Q: The target is the small subunit of Corynebacterium nitrite reductase: MTVTTATRTFTVCRAEELEENLGAGVLLPDGTQIALFRVPTGEPDRAGRMPDSTVFAVSNIDPYSGAAVISRGIVGEVDGEPTVASPLLKQRFSLSDGHSLEDADHRLAVYPVETSGGRILVRC

The starting design is a 66-residue minibinder: GPFARFVDDERYAQSLERAMRRAPPGGLEKFDSLDEPEVRRALGARDSEPFRRVRALYRRLRRERQ

Computed backbone of the complex, before any changes:
């Protein structure tokens, strides 16, 4: 995404529109379909205030089926790494780098994400 | 208006339909779980028309490709 191609930054939504651990499917203007996940980084404090969170953007295309359903997947964690399980076939993927936990032959594309002024920006 | 849009049930259903129609012989088995209750819930398929349409297509394709 660096010096070899022009990349675009899309303002997708406000951070408050993302529920923690609940995926959101998004169609970008160039036709790319992504899945956004906001994953909390710790436990709520005694007042119930949620900690900071990390936003991940991955392809919405399940590479095992070809269907754009990853945003309907179940967020989980394996050894401290946040994951999503495909709703159709249950294969799990790292949200950080997209690799499948089930085999070496499948992965999700991962897109850089930035939060600026309360808005979620995705580069692709 | 914004250029990015949240995906709704119809788009999810259309994506499933396209994936099933493009599946090679033997590849349709990847969709066998569409009738499982937990999968239907995850995909938002609680009797919504788009997902009923997806399941009907799956059953038709299974019959045609036997």
């Amino acid at each position: 995404m660096t010096v070899t191609t022009a990349t675009r930054t899309f303002t997708v939504c406000r951070a408050e529109e993302l529920e923690e651990n609940l995926g959101a499917g998004v169609l970008l203007p160039d036709g790319t379909q992504i899945a956004l996940f906001r994953v909390p980084t710790g436990e709520p404090d005694r007042a119930g205030r949620m900690p900071d969170s990390t936003v991940f953007a991955v392809s919405n295309i399940d590479p095992y089926s070809g269907a754009a359903v990853i945003s309907r997947g179940i967020v989980g964690e394996v050894d401290g790494e946040p994951t999503v399980a495909s709703p159709l076939l249950k294969q799990r993927f790292s949200l950080s780098d997209g690799h499948s936990l089930e085999d070496a032959d499948h992965r999700l594309a991962v897109y850089p994400v930035e939060t600026s002024g309360g808005r979620i920006l995705v580069r692709c | 208006g914004p250029f990015a849009r949240f995906v709704d049930d119809e788009r999810y259903a259309q994506s499933l339909e396209r994936a099933m129609r493009r599946a090679p012989p033997g590849g349709l088995e990847k969709f066998d779980s569409l009738d499982e209750p937990e999968v239907r819930r995850a995909l938002g398929a609680r009797d919504s028309e788009p997902f009923r349409r997806v399941r009907a297509l799956y059953r038709r394709l299974r019959r045609e490709r036997q």

How does it sit on the target?

A: Nothing here is measured in a lab; structures and effects alike are computed predictions. The binder's opening loop pairs its backbone with a target strand at Gly25 and Leu27. Helix 1 lies along the target loop from Ala67 to Arg72, while helices 2 and 3 reach the loop around target Leu88. This design is the current lead.

Q: How does S15M look for binding?

A: Very poor; predicted binding deteriorates sharply. Binder Ser15, in helix 1, rests against target Ala68 and hydrogen-bonds to its backbone. With methionine, no reliable bound arrangement emerges. The hydroxyl is gone, and the longer chain probably lacks room.

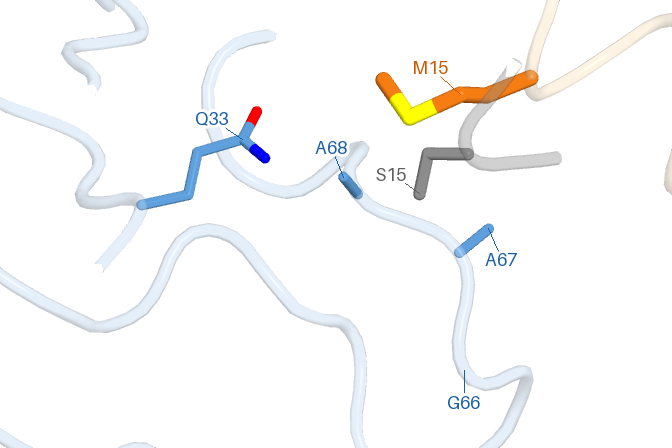
S15M is shown near target Gly66, Ala67 and Ala68, with the old side chain gray, the new one orange and target residues blue. Each close-up shows one of several predicted models, with close polar atoms joined by dashes; the discussion ignores those that don't recur across predictions.

Q: Does V7A strengthen or weaken the complex?

A: It weakens the modelled complex. Val7, in the binder's opening loop, shares a backbone hydrogen bond with target Gly25 and nestles against Gly25, Val26 and Gln33. Ala7 instead bonds through its backbone to target Arg72. Binder Phe6 takes over the Gly25 bond and leaves target Cys13 and Glu17, while the pairing with target Leu27 breaks. Valine's bulk seems to hold the loop in register.

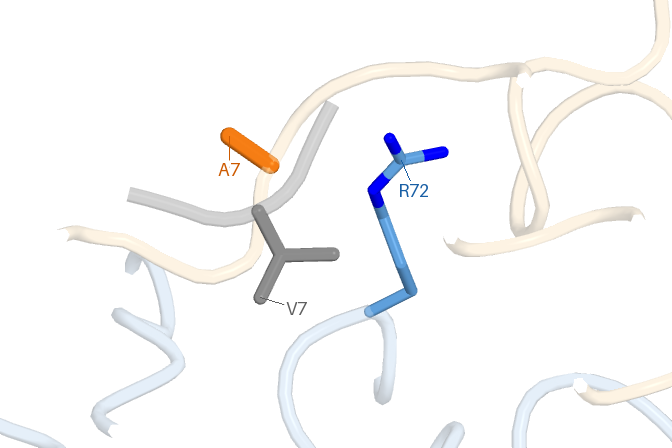
V7A is shown with target Arg72, the old binder overlaid on the new pose.

Q: Does L16N reduce the binder's affinity?

A: Yes, predicted affinity drops steeply. Binder Leu16, in helix 1, covers target Ala67 and Val69, whereas the asparagine design has no dependable placement. A polar amide likely suits this nonpolar patch poorly.

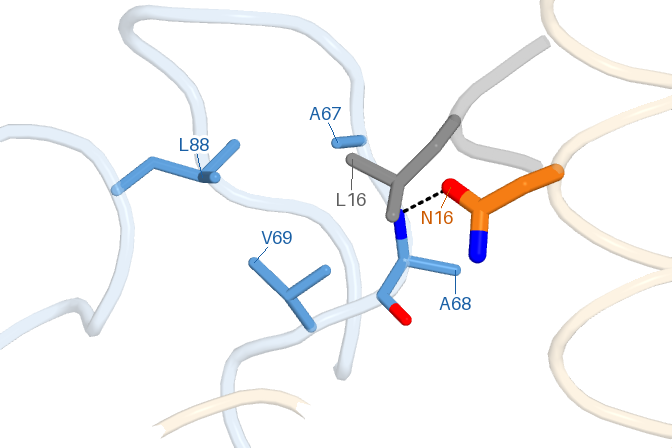
L16N is shown among target Ala67, Ala68, Val69 and Leu88.

Q: What does S15Y do to the strength of the complex?

A: It greatly weakens it in the prediction. Serine's bond to target Ala68 is given up, and the binder's position becomes uncertain. As with methionine, crowding is a plausible cause.

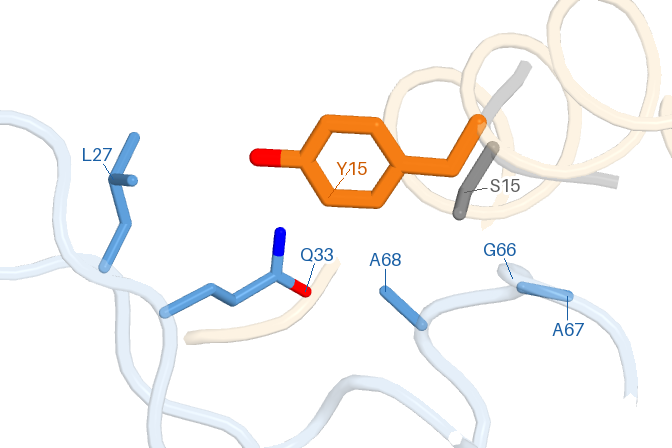
S15Y is overlaid on the earlier pose, near target Gln33, Ala67 and Ala68.

Q: Which direction does affinity move with K30Q?

A: Predicted affinity stays about where it is. Binder Lys30, in helix 2, lies against target Tyr64 and Leu89. Glutamine keeps Leu89 and shifts to target Ser65, hydrogen-bonding to its backbone, while binder Glu36 loses its salt bridge to target Lys90. The changes may offset each other, and the mutation is not kept.

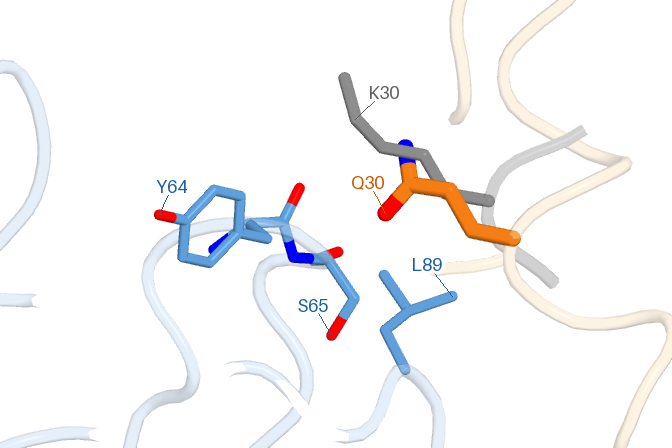
K30Q is shown beside target Tyr64, Ser65 and Leu89.

Q: Would the R5A design bind less well than the current lead?

A: No, it is expected to bind about as well. Binder Arg5, in the opening loop, pairs backbone to backbone with target Leu27, and alanine does likewise, so the side chain appears to add little. The current lead stands.

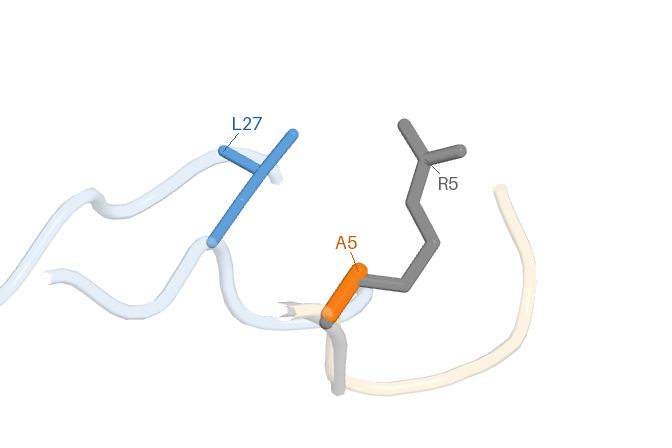
R5A is shown next to target Leu27.

Q: How does A19Y look for binding?

A: Poor; computed binding deteriorates. Binder Ala19, in helix 1, sits against target Ala67, and the tyrosine design cannot be placed with confidence. A spot that fits a methyl group may be too tight for a ring.

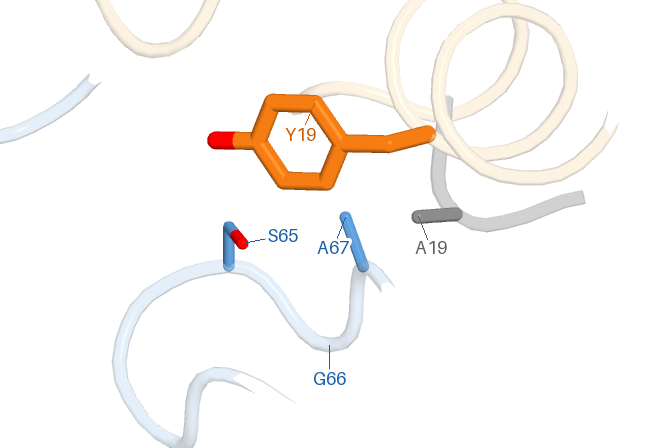
A19Y is shown near target Ser65, Gly66 and Ala67.

Q: Does A42S strengthen or weaken the complex?

A: Neither to any notable degree, by prediction. Binder Ala42, in helix 3, only grazes target Arg72 and Pro87. Serine adds a hydrogen bond to the Arg72 backbone, but perhaps that merely replaces one to water. Alanine stays.

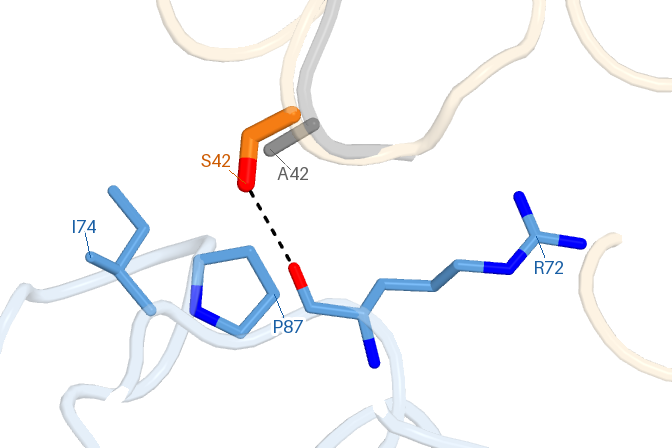
A42S is shown with target Arg72, Ile74 and Pro87.

Q: Does L16W reduce affinity?

A: Yes, the predicted loss is large. Leucine's fit against target Ala67 and Val69 gives way to an uncertain pose. Tryptophan is hydrophobic too, which suggests that size and shape also matter here.

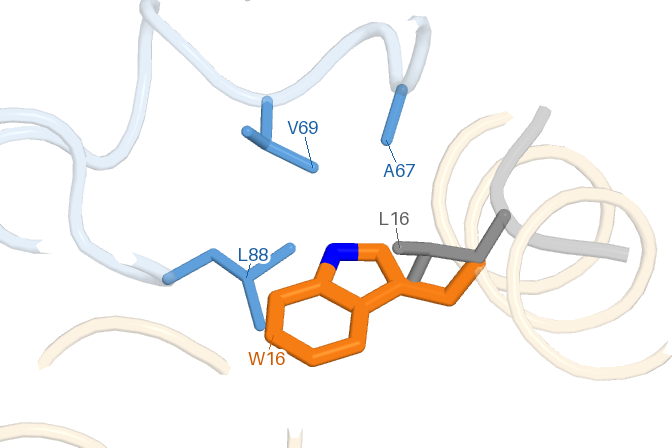
L16W is shown among target Ala67, Val69 and Leu88.

Q: What does R5L do to the strength of the complex?

A: Nothing notable is predicted, so Arg5 remains in the binder. Leucine preserves the backbone bond to target Leu27, as alanine does, again pointing to a backbone role.

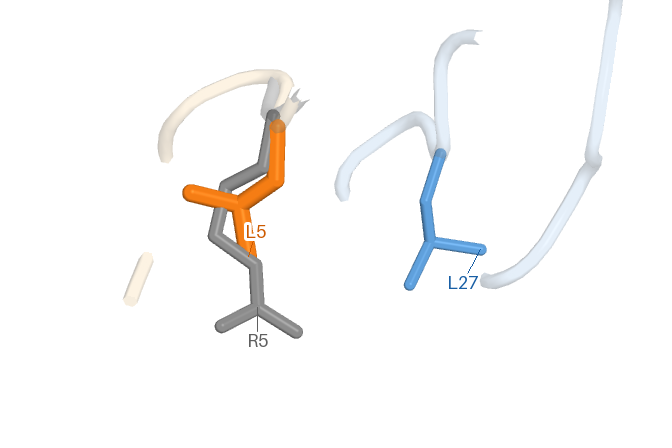
R5L is shown next to target Leu27.

Q: Which way does affinity move with L16D?

A: Far downward, as modelled. Without leucine against target Ala67 and Val69, the binder again finds no convincing placement. Aspartate would bring a charge to a nonpolar patch, where shedding its water is probably costly.

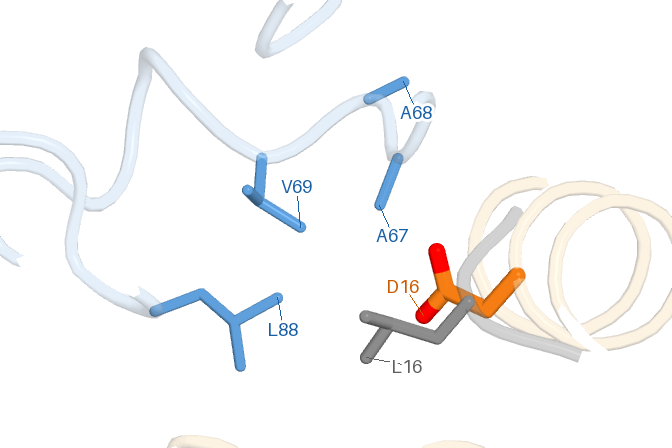
L16D is overlaid on the earlier pose, near target Ala67, Val69 and Leu88.

Q: Would the V7N design bind less well than the current lead?

A: Yes, weaker binding is predicted. Binder Asn7 trades valine's strand contacts for a bond from its backbone to target Arg72. As with alanine, the pairing with target Leu27 breaks and binder Phe6 leaves target Cys13 and Glu17. Binder Phe3 gains contacts with target Phe10, Thr11 and Val12, apparently without making up the loss.

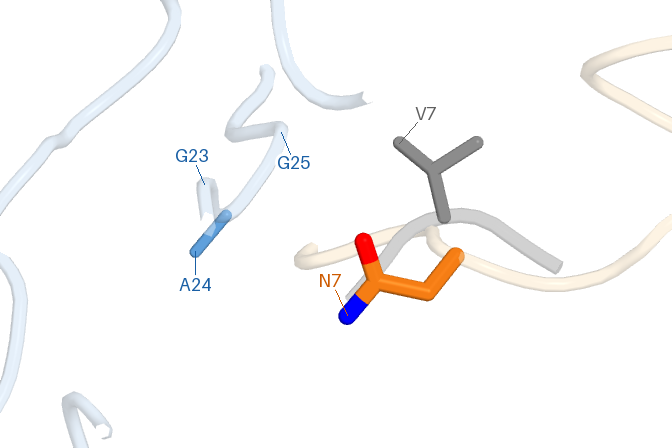
V7N is shown with target Gly23, Ala24 and Gly25, the old binder overlaid on the new pose.

Q: How does A45P look for binding?

A: Very promising: predicted binding improves greatly, and this design becomes the current lead. Binder Ala45, in the loop after helix 3, has no lasting contact with the target. Proline just brushes target Arg72, and binder Tyr12 loses contact with target Ala68. These contacts don't explain the gain, though proline may stiffen the loop in a useful shape.

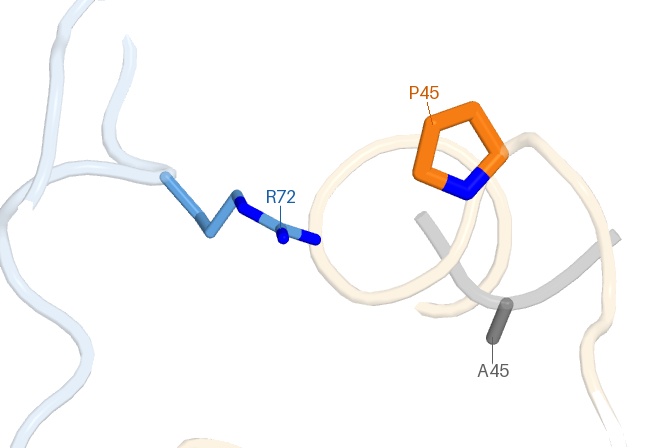
A45P is shown with target Arg72, the old binder overlaid on the new pose.

Q: Does adding K30E strengthen or weaken that complex?

A: It is predicted to weaken it severely. In the current lead, Lys30 hydrogen-bonds to the backbone of target Tyr64 and touches target Leu89. Glutamate keeps only Leu89. Binder Leu16 gains target Leu88, but binder Tyr12 loses its bonds to target Gly25 and Ser71, and binder Leu43 leaves target Val69. Since neutral glutamine is tolerated in the starting design, the negative charge is a likely culprit.

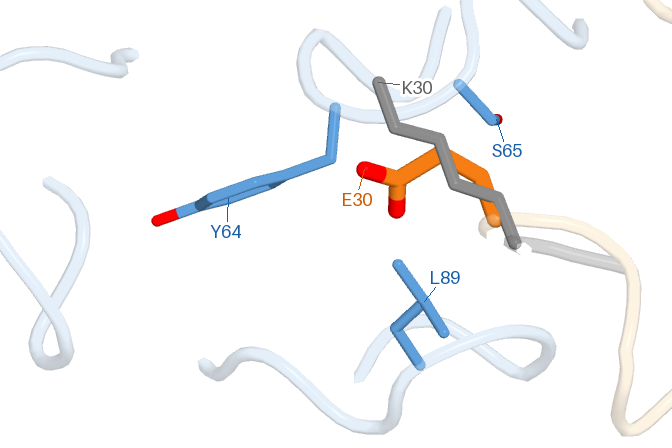
K30E is shown beside target Tyr64, Ser65 and Leu89.

Q: Does L43S reduce affinity?

A: Yes, computed affinity falls a long way. Binder Leu43, in helix 3, fits against target Val69, Arg72 and Pro87, and its backbone bonds to Arg72. Serine merely skims target Leu22. Helix 1 also loses its bonds to target Gly25 and Ser71, so removing this hydrophobic anchor seems to unsettle the wider interface.

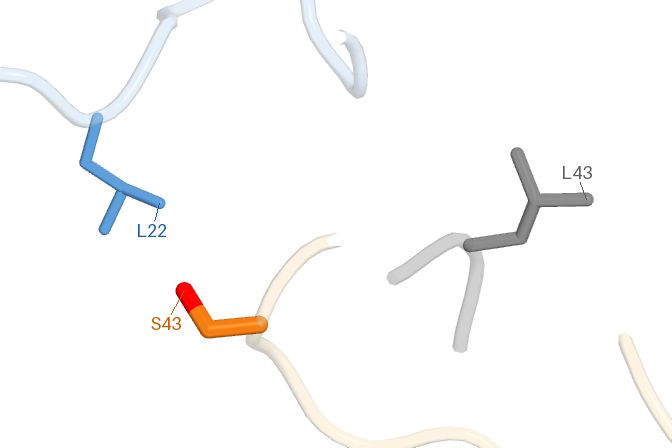
L43S is shown with target Leu22, the old binder overlaid on the new pose.

Q: What does Y12L do to the strength of the complex?

A: It strengthens the predicted complex and joins A45P in the current lead. Binder Tyr12, in helix 1, contacts target Val69 and Arg72 and hydrogen-bonds to target Ser71 and the Gly25 backbone. Leucine retains only the Arg72 contact, so the contacts alone don't account for the gain. A smaller, nonpolar side chain may simply fit more easily.

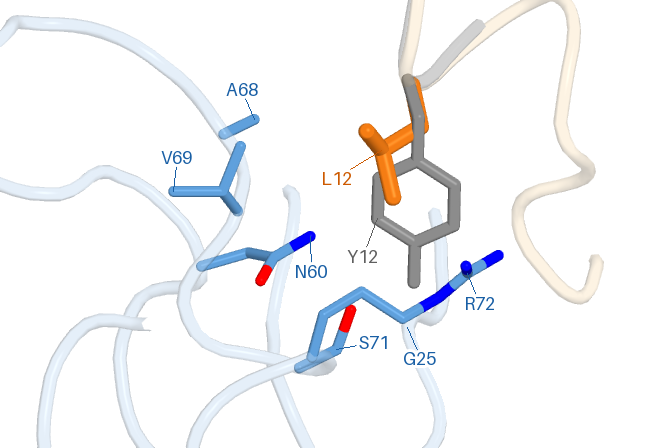
Y12L is shown among target Gly25, Val69, Ser71 and Arg72.

Q: Which direction does affinity move with K30T?

A: Expected affinity hardly moves, and the binder keeps Lys30. Threonine loses the bond to target Tyr64 but rests against target Ser65 and Leu89. Like glutamine, it suggests that a neutral polar residue is enough here.

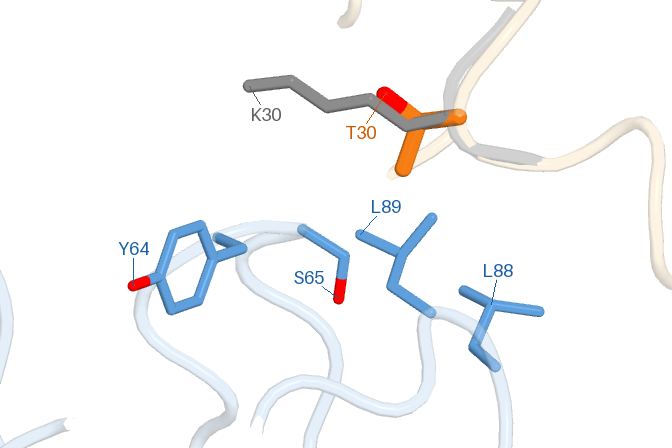
K30T is shown beside target Tyr64, Ser65, Leu88 and Leu89.

Q: Which design is best overall?

A: The one carrying A45P and Y12L, which has a confidently modelled interface and is predicted to bind far better than the start: GPFARFVDDERLAQSLERAMRRAPPGGLEKFDSLDEPEVRRALGPRDSEPFRRVRALYRRLRRERQ

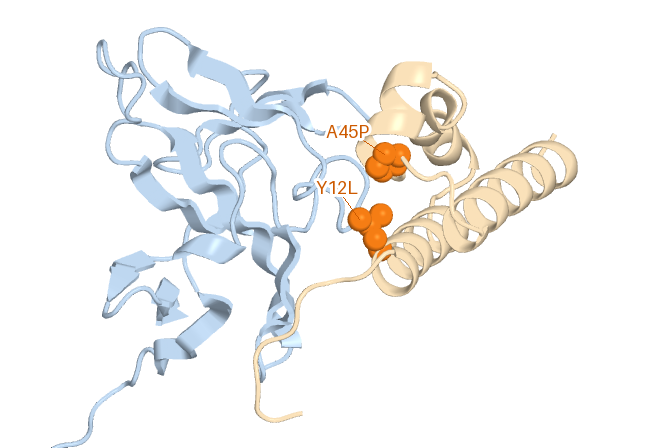
The final complex is shown with the target pale blue, the binder pale orange, and binder Leu12 and Pro45 as orange spheres.

Q: What does this target want from a binder?

A: The predictions favor well-fitted aliphatic side chains at three binder positions: Val7 against the target strand, Leu16 over target Ala67 and Val69, and Leu43 against target Val69 and Pro87. They favor small residues, binder Ser15 and Ala19, where helix 1 meets the target loop, along with leucine over tyrosine at position 12 and proline at 45. Binder Phe6, Phe31 and Leu34 add nonpolar contacts, and acidic binder residues form salt bridges with target Arg72 and Lys90, though no mutation probes these directly.

Binder position 5 accepts varied side chains, 42 takes alanine or serine, and 30 takes lysine or a neutral polar residue. The predictions argue against bulk at 15 or 19, polar or oversized residues at 16, alanine or asparagine at 7, serine at 43, and a negative charge at 30.